The starting design is an 89-residue minibinder whose three helices and first connecting loop lie against a mostly loop-built surface of its target, a DUF2141 domain-containing protein from Flavobacteriales.

Target sequence: MSYVIAFLGLFLSALNNYSLTVEVKNVPNNKGTVYVGLFRPQDEWPTYGKQYKGKVVSAIKGKTVVTFAGLPAGKYALAVYHDENKNNKLDKNLVGMPTEIYGFSNNARATFSAPDFSDAQISLSKSITHSIMLK

Starting design: NALSGGERRRLRADLERRFQKILNGSVAAMERKFRKGRPLGEPEFFFDQLAAPILAELSTLAQVRVFAEVYREYKARLMARVREIKARQ

This is the structural model for those sequences.
Amino acid sequence: MSYVIAFLGLFLSALNNYSLTVEVKNVPNNKGTVYVGLFRPQDEWPTYGKQYKGKVVSAIKGKTVVTFAGLPAGKYALAVYHDENKNNKLDKNLVGMPTEIYGFSNNARATFSAPDFSDAQISLSKSITHSIMLK
Amino acid sequence: NALSGGERRRLRADLERRFQKILNGSVAAMERKFRKGRPLGEPEFFFDQLAAPILAELSTLAQVRVFAEVYREYKARLMARVREIKARQ
Repeated sequence: MSYVIAFLGLFLSALNNYSLTVEVKNVPNNKGTVYVGLFRPQDEWPTYGKQYKGKVVSAIKGKTVVTFAGLPAGKYALAVYHDENKNNKLDKNLVGMPTEIYGFSNNARATFSAPDFSDAQISLSKSITHSIMLK
Repeated sequence: NALSGGERRRLRADLERRFQKILNGSVAAMERKFRKGRPLGEPEFFFDQLAAPILAELSTLAQVRVFAEVYREYKARLMARVREIKARQ
């Protein structure tokens, strides 16, 4: 079997065109935005600004939905947070601590840090919907 | 409501104990991730997430001001440890 066939197979698999629909649940209000960051294993998980792709959408109380289209088959992880607009904050946190709530794919959690990529990993081999509970 | 000197000292001691536990856990988690060659996992964000329930227990501005003092001290210590660990590669 020639290397041309093996190479073409790798090229064709990189052309996969799947959608990942993310249902962000437990959004507490309609204020501000929901950020969804999509990471690959090689990306600096889950550092903001280091994601493979990101979307920022207006918050919809209860459930906010975001779709990433045109994704190759592969392994991914999601980080999500609700960023309330600072102009709408009657901020009761006089200490200046963030008031954001967040979530990760598979509803993965750790106590003192973000979960490892492997705990939040999803395998994309077809178009899917994935739900994340904000907390 | 105002805090007596005794009440203030007791509150501060309790807060320092609780923040020291959070700091110790955060540092241990960062060291584990560093040993495994993994990103540190947003330790400053998670420090705040662990501090938030403590703040929610407080009911007066005087208590919140004591919290703010201790929080700033321990957050600074956390950030110093983040910088030290990152400097090691």

In the middle, the binder's F46 nestles among target residues Y102, F104, F112, S113 and A114. On one side, binder K33 and R38 form salt bridges with target D116, and binder G41 makes a backbone hydrogen bond with target A114. On the other, binder L55, F67 and Y71 cover target V95 and M97.

All structures and outcomes here are computed, and none has been confirmed by experiment. Each step makes several replacements in the incumbent, the best design so far.

## Step 1: K21Y, A29E, L55Y

In the first helix, K21 has no steady partner and A29 grazes target F112; in the second, L55 rests on target V95 and M97. How do these replacements look for binding? Promising: predicted binding improves, and this becomes the incumbent.

Y21 now leans on target F112, and E29 hydrogen-bonds to target S113, though near the like-charged D116. Y55 lies against target N93 and M97 and hydrogen-bonds to the L94 backbone. Tyrosine offers both a broad ring and a polar tip, which may suit these loops, but the credit is shared.

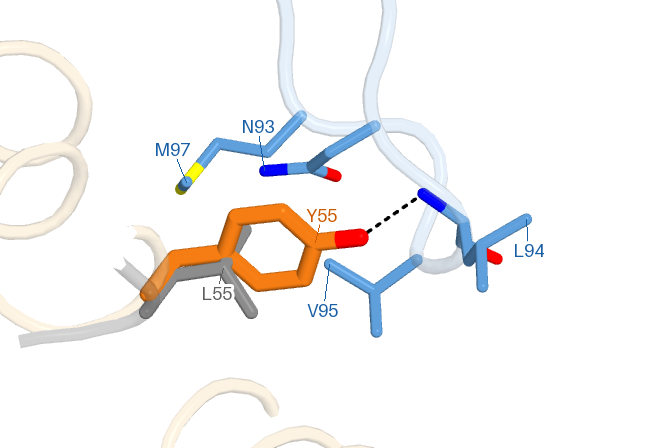
L55Y beside target N93, L94, V95 and M97, with the old side chain gray, the new one orange and target residues blue. The close-ups each come from a single predicted structure, whose polar contacts are dashed; the text counts only contacts that most of the models share.

## Step 2: Q49F, V64L

Q49, in the second helix, touches target Y102 and hydrogen-bonds to the E100 backbone. V64, in the third, skims target L94 and V95. Tighter or looser binding after these replacements? Much looser, by prediction.

L64 remains marginal. F49 still meets target Y102 but cannot supply the hydrogen bond, so the site may prefer glutamine's polar end.

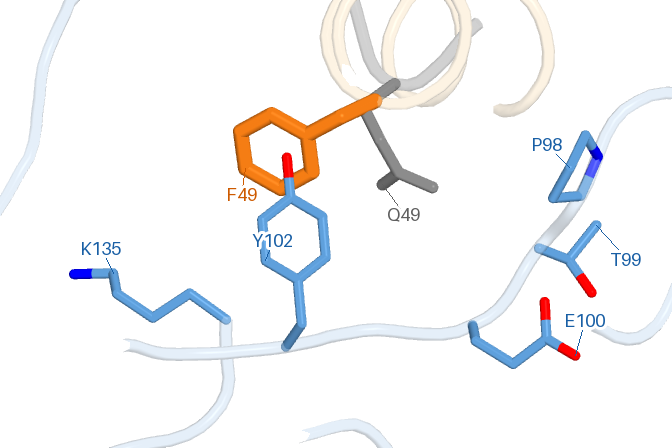
Q49F with target P98, T99, E100 and Y102.

## Step 3: P39K, Q49L, L61G

The loop's P39 sits on target E44, Q49 spans target E100 and Y102, and L61 brushes target L94. Does this variant bind more tightly than the incumbent? No, it is predicted to bind less tightly.

K39 makes only glancing contact and G61 nothing steady. L49 touches target P98 and Y102, again without the hydrogen bond. Removing proline and adding glycine could also make the binder floppier.

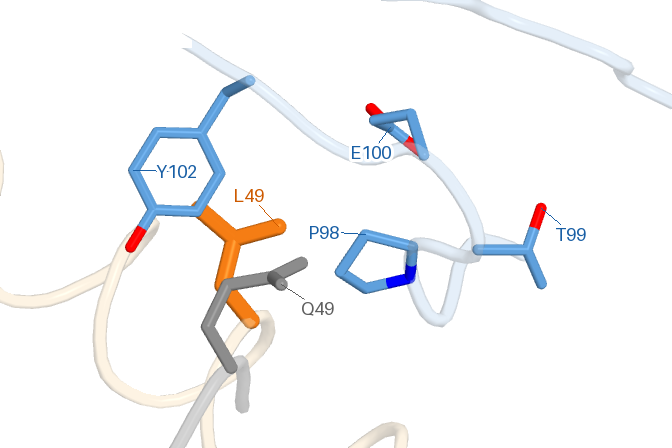
Q49L with target P98, T99, E100 and Y102.

## Step 4: S26A, R38L

S26, in the first helix, lies just within reach of target F112, while the loop's R38 pairs with target D116. Is this variant an improvement for binding? Yes, a predicted improvement, and it takes over as incumbent.

A26 stays peripheral, and L38 gives up the salt bridge. The contacts do not readily explain the gain, although binder E29 no longer sits close to target D116, and alanine generally favors helices.

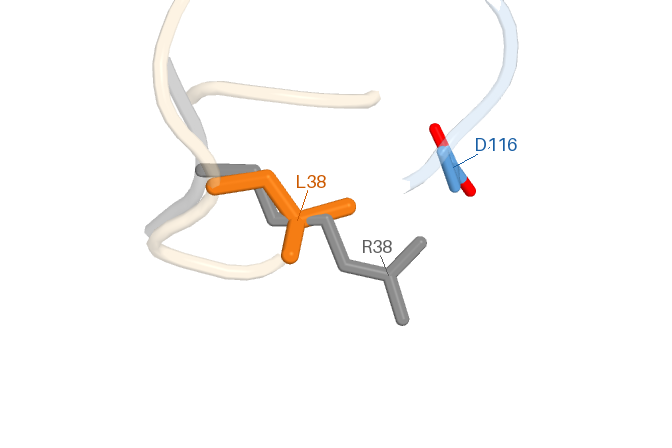
R38L beside target D116.

## Step 5: R32N, K33N, Q49N

R32 and K33, in the first helix, both form salt bridges with target D116, and K33 also hydrogen-bonds to the A114 backbone. Q49 now simply rests on target Y102. How is the thermodynamic favorability of binding affected? It drops sharply in the prediction.

No reliable bound arrangement emerges, so new contacts cannot be read. Asparagine is short and neutral, and stripping both positive partners from target D116 is a plausible cause.

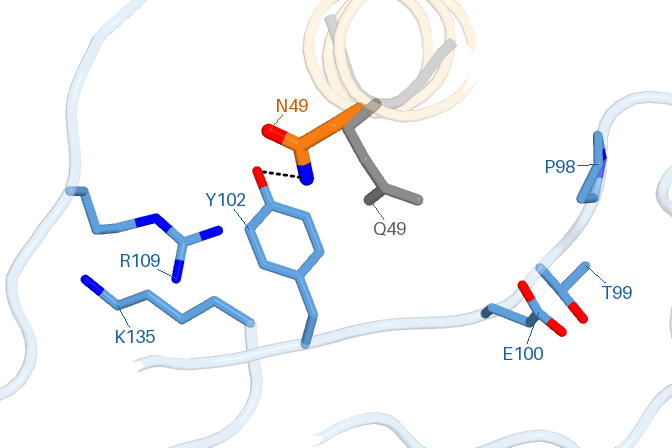
Q49N with target P98, E100, Y102 and R109.

## Step 6: E42L, L50N, L61P

The loop's E42 touches target T47 and hydrogen-bonds to the Y48 backbone. L50, in the second helix, lies on target F112, and L61 has no lasting contact. How does this set look for binding? Promising: modelled binding improves, and all three replacements carry forward.

L42 settles on target P46, N50 hydrogen-bonds to the target's T111 backbone, and P61 stays clear. Binder G41 regains its starting bond to target A114, and binder F46 its contact with target F112. Together, the replacements seem to seat the central region better.

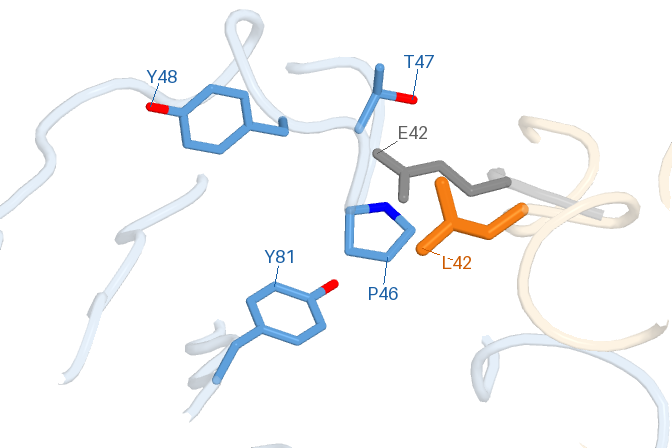
E42L with target P46, T47, Y48 and Y81.

## Step 7: P39Y, A52Y

P39 lies against target E44 and W45, while A52, in the second helix, just reaches target M97 and P98. Tighter or looser with tyrosine at both? Far looser, according to the model.

The binder cannot be placed with confidence. The rings may be too bulky, or the loop may miss proline's rigidity.

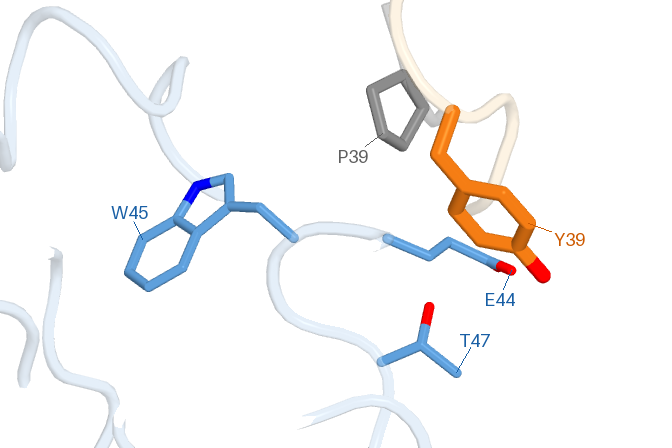
P39Y, with the variant laid onto the earlier design's pose, near target E44, W45 and T47.

## Step 8: G25P, K33M, G41E

G25, in the first helix, grazes target F112. K33 holds target D116 and A114, and G41 bonds to that same alanine, backbone to backbone. Does this variant bind more tightly than the incumbent? No, far less tightly in the prediction.

The model finds no dependable complex, and each replacement is suspect. Proline disrupts helices, methionine lacks lysine's charge, and glutamate adds bulk where the backbones meet.

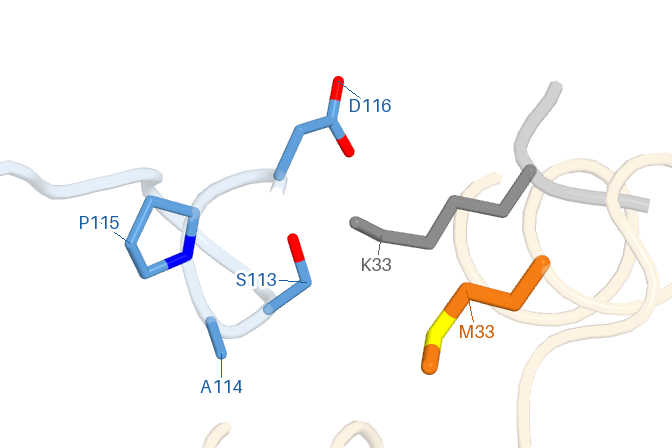
K33M with target S113, A114, P115 and D116.

## Step 9: K33I, F45I, A51V

K33 links to target A114 and D116. In the second helix, F45 leans on target Y102 and A51 brushes target M97. Is this an improvement for binding? No, it is a large predicted setback.

How the binder would sit is uncertain. Isoleucine cannot reproduce lysine's polar bonds, and side chains that branch beside the backbone, as all these do, tend to fit helices less comfortably.

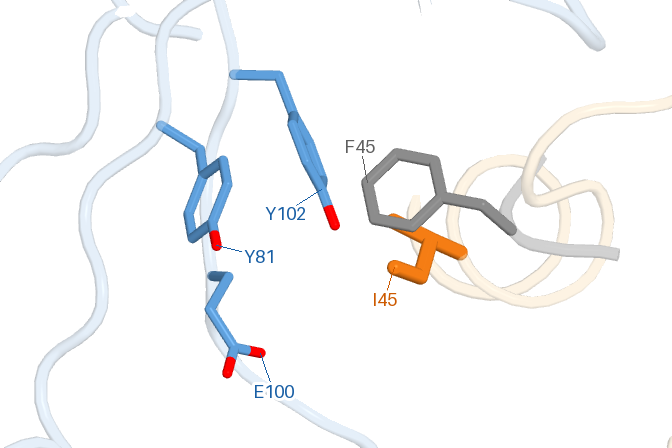
F45I with target Y81, E100 and Y102.

## Step 10: G25S, L42F, Y55F

G25 skims target F112 and L42 rests on target P46. Y55 covers target M97, with its hydrogen bond now going to the V95 backbone. What happens to the favorability of binding? The computed favorability falls steeply.

S25 gains contact with target F112, but F42 leaves target P46 and binder G41 loses its backbone bond. F55 touches target D91 and M97 but has no hydroxyl to bond with. Both the loop's fit and that hydroxyl may matter.

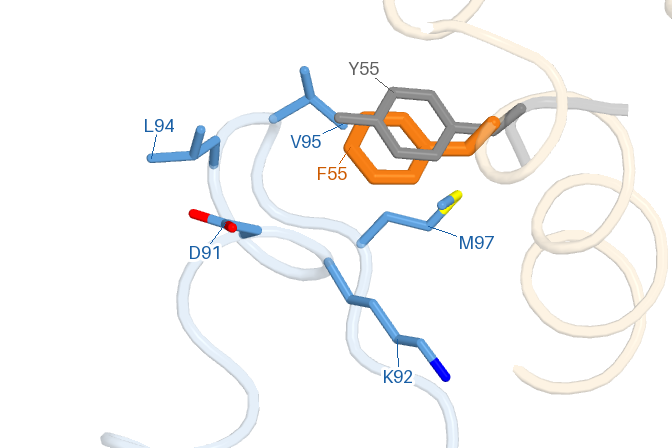
Y55F with target D91, L94, V95 and M97.

## Step 11: P39L, A52F, A68F

P39 contacts target E44 and W45. A52 lies at the edge of target M97 and P98, and A68, in the third helix, at the edge of target L94. How do larger side chains look for binding? Poor: predicted binding deteriorates badly.

L39 keeps target E44 but loses W45. F52 reaches target M97 and T99, and F68 reaches V95. These added contacts do not explain the decline, though crowding or a less rigid loop might.

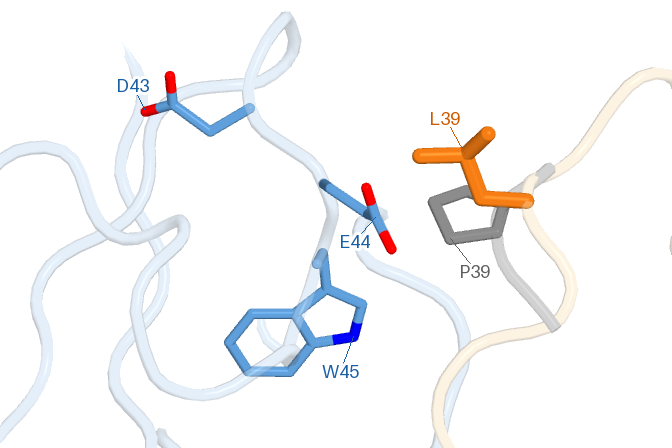
P39L with target D43, E44 and W45.

## Step 12: Y21L, F45M, F46Y

Y21 lies on target F112, F45 on target Y102, and F46 in the central site lined by both. Tighter or looser after changing these rings? Looser, the model suggests.

M45 retains its partner, but L21 hardly reaches target F112. Y46 keeps target F112, S113 and A114 while losing Y102 and F104, perhaps because its hydroxyl fits poorly among those aromatics.

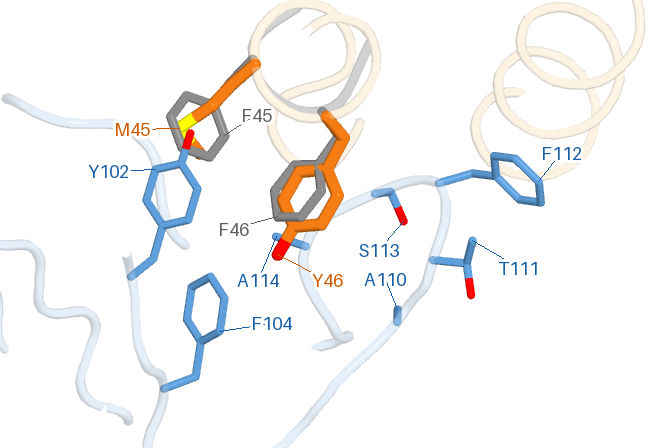
F46Y and F45M with target Y102, F104, F112, S113 and A114.

## Step 13: G41S, L42N, F46M

G41 bonds to target A114, L42 covers target P46, and F46 fills the aromatic site. Does this variant bind more tightly than the incumbent? No, it is expected to bind much less tightly.

S41 loses the backbone bond, N42 finds no steady partner, and M46 loses target F104 and A114. Binder Q49 recovers its bond to target E100, apparently too little to offset a loosened center.

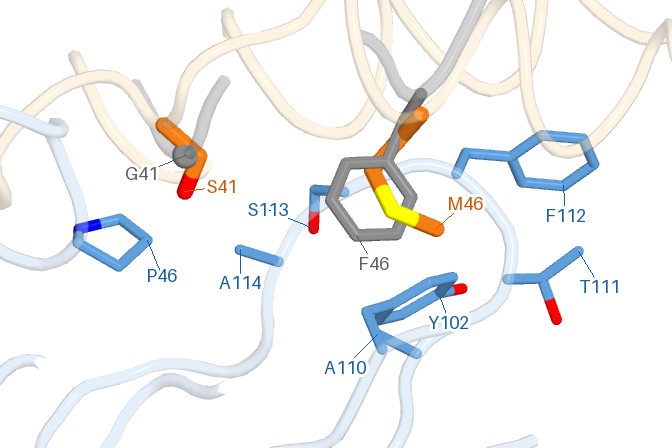
F46M and G41S with target P46, Y102, F112, S113 and A114.

## Step 14: L42E, N50H, Y55L

L42 touches target P46, N50 bonds to the target's T111 backbone, and Y55 engages target V95 and M97. Is this variant, which restores two starting residues, an improvement for binding? No, the prediction is a step backward.

E42 returns to target T47 and Y48, and H50 keeps its bond while touching target T111 and F112. L55 retains only target M97. The likely costs are the lost bonds from Y55 and G41, and binder F46's separation from target F112.

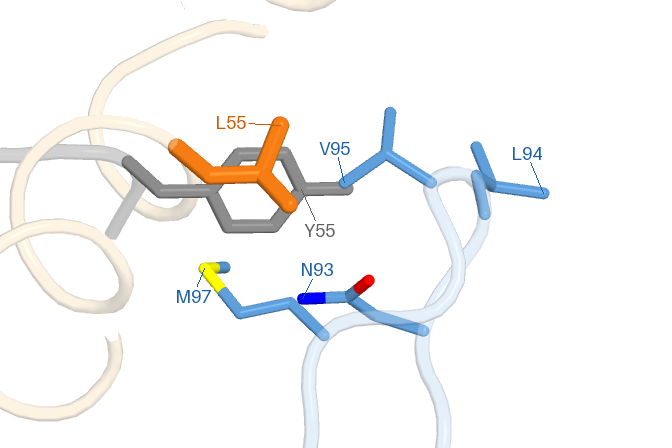
Y55L with target N93, L94, V95 and M97.

## Step 15: Y21D, G41V, F67L

Y21 leans on target F112, G41 meets the target's A114 backbone, and F67, in the third helix, touches target M97. How does the favorability of binding respond? It is predicted to go far down.

L67 keeps its contact, but D21 has no steady one. V41 takes over target P46 from binder L42 and loses the backbone bond, while binder F46 slips off target F104. A side chain at position 41 may wedge the loops apart.

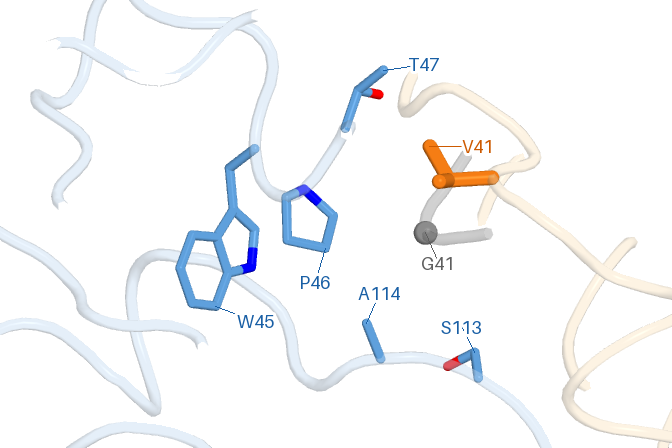
G41V with target W45, P46, S113 and A114.

## Step 16: E29Q, G41Q

E29 hydrogen-bonds to target S113, and G41 to target A114. How does glutamine at both look for binding? Poor, with a large predicted loss.

Q29 preserves its bond and adds contact with target F112, which points suspicion toward Q41. That residue bonds to the target's W45 backbone instead of A114, while binder P39 loses target E44 and binder L42 loses target P46. The new bond seems to come at the expense of the loop's fit.

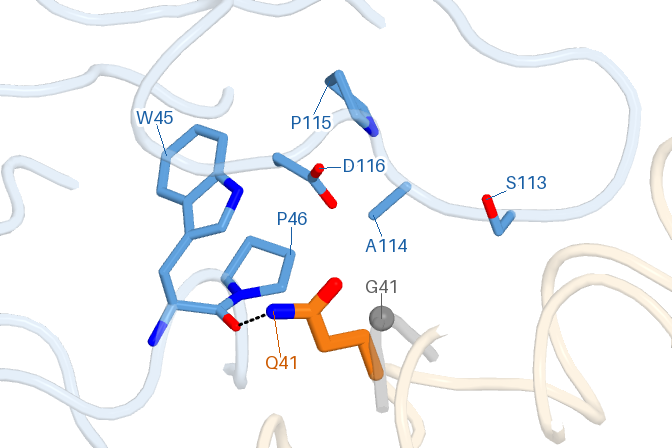
G41Q with target W45, P46, A114 and D116.

## Step 17: I22L, A26Y, N50R

I22 and A26, in the first helix, both graze target F112, and N50 bonds to the target's T111 backbone. Tighter or looser after these replacements? Much looser, as modelled.

L22 stays marginal, Y26 presses against target F112, and R50 keeps the bond. However, binder K33 and G41 both lose their bonds to target A114, and binder L42 leaves target P46. The extra bulk may shift the binder out of register.

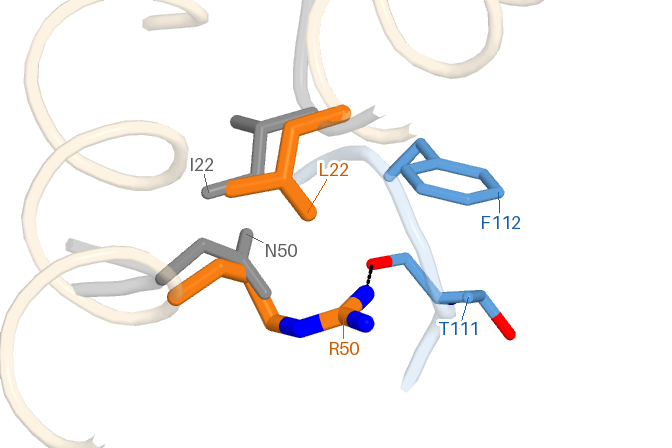
N50R and I22L with target T111 and F112.

## What this target wants

The best design overall comes from step 6 and carries K21Y, S26A, A29E, R38L, E42L, L50N, L55Y and L61P. It is predicted to bind far better than the start, through a confidently modelled interface.

Final design: NALSGGERRRLRADLERRFQYILNGAVAEMERKFRKGLPLGLPEFFFDQNAAPIYAELSTPAQVRVFAEVYREYKARLMARVREIKARQ

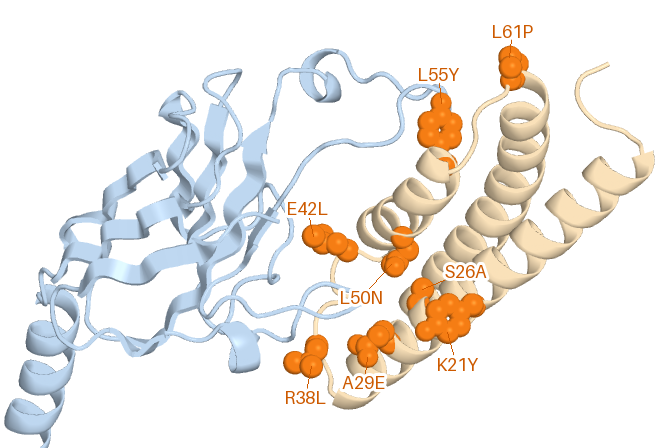
The final complex, with the target pale blue, the binder pale orange and side chains that differ from the start as orange spheres.

Because replacements came in groups, each position's preference is an inference. At the center, the predictions favor aromatic rings: binder F46 reaching target Y102, F104 and F112, flanked by F45 and Y21. In the binder's loop, they favor proline at 39, leucine at 42 against target P46, and glycine at 41, where the backbone approaches target A114.

Around that core, they favor polar groups that reach the target's loops: binder K33 to A114 and D116, R32 to D116, E29 to S113, N50 to T111, and Y55 to the backbone around V95. Glutamine is favored at binder position 49 beside target Y102, while binder F67 and Y71 cover target M97.

The predictions argue against adding a side chain at binder position 41, removing the charge at 33, or crowding positions 26 and 52 with large rings. Extra contacts appear to be worth little when they disturb the close fit around target A114.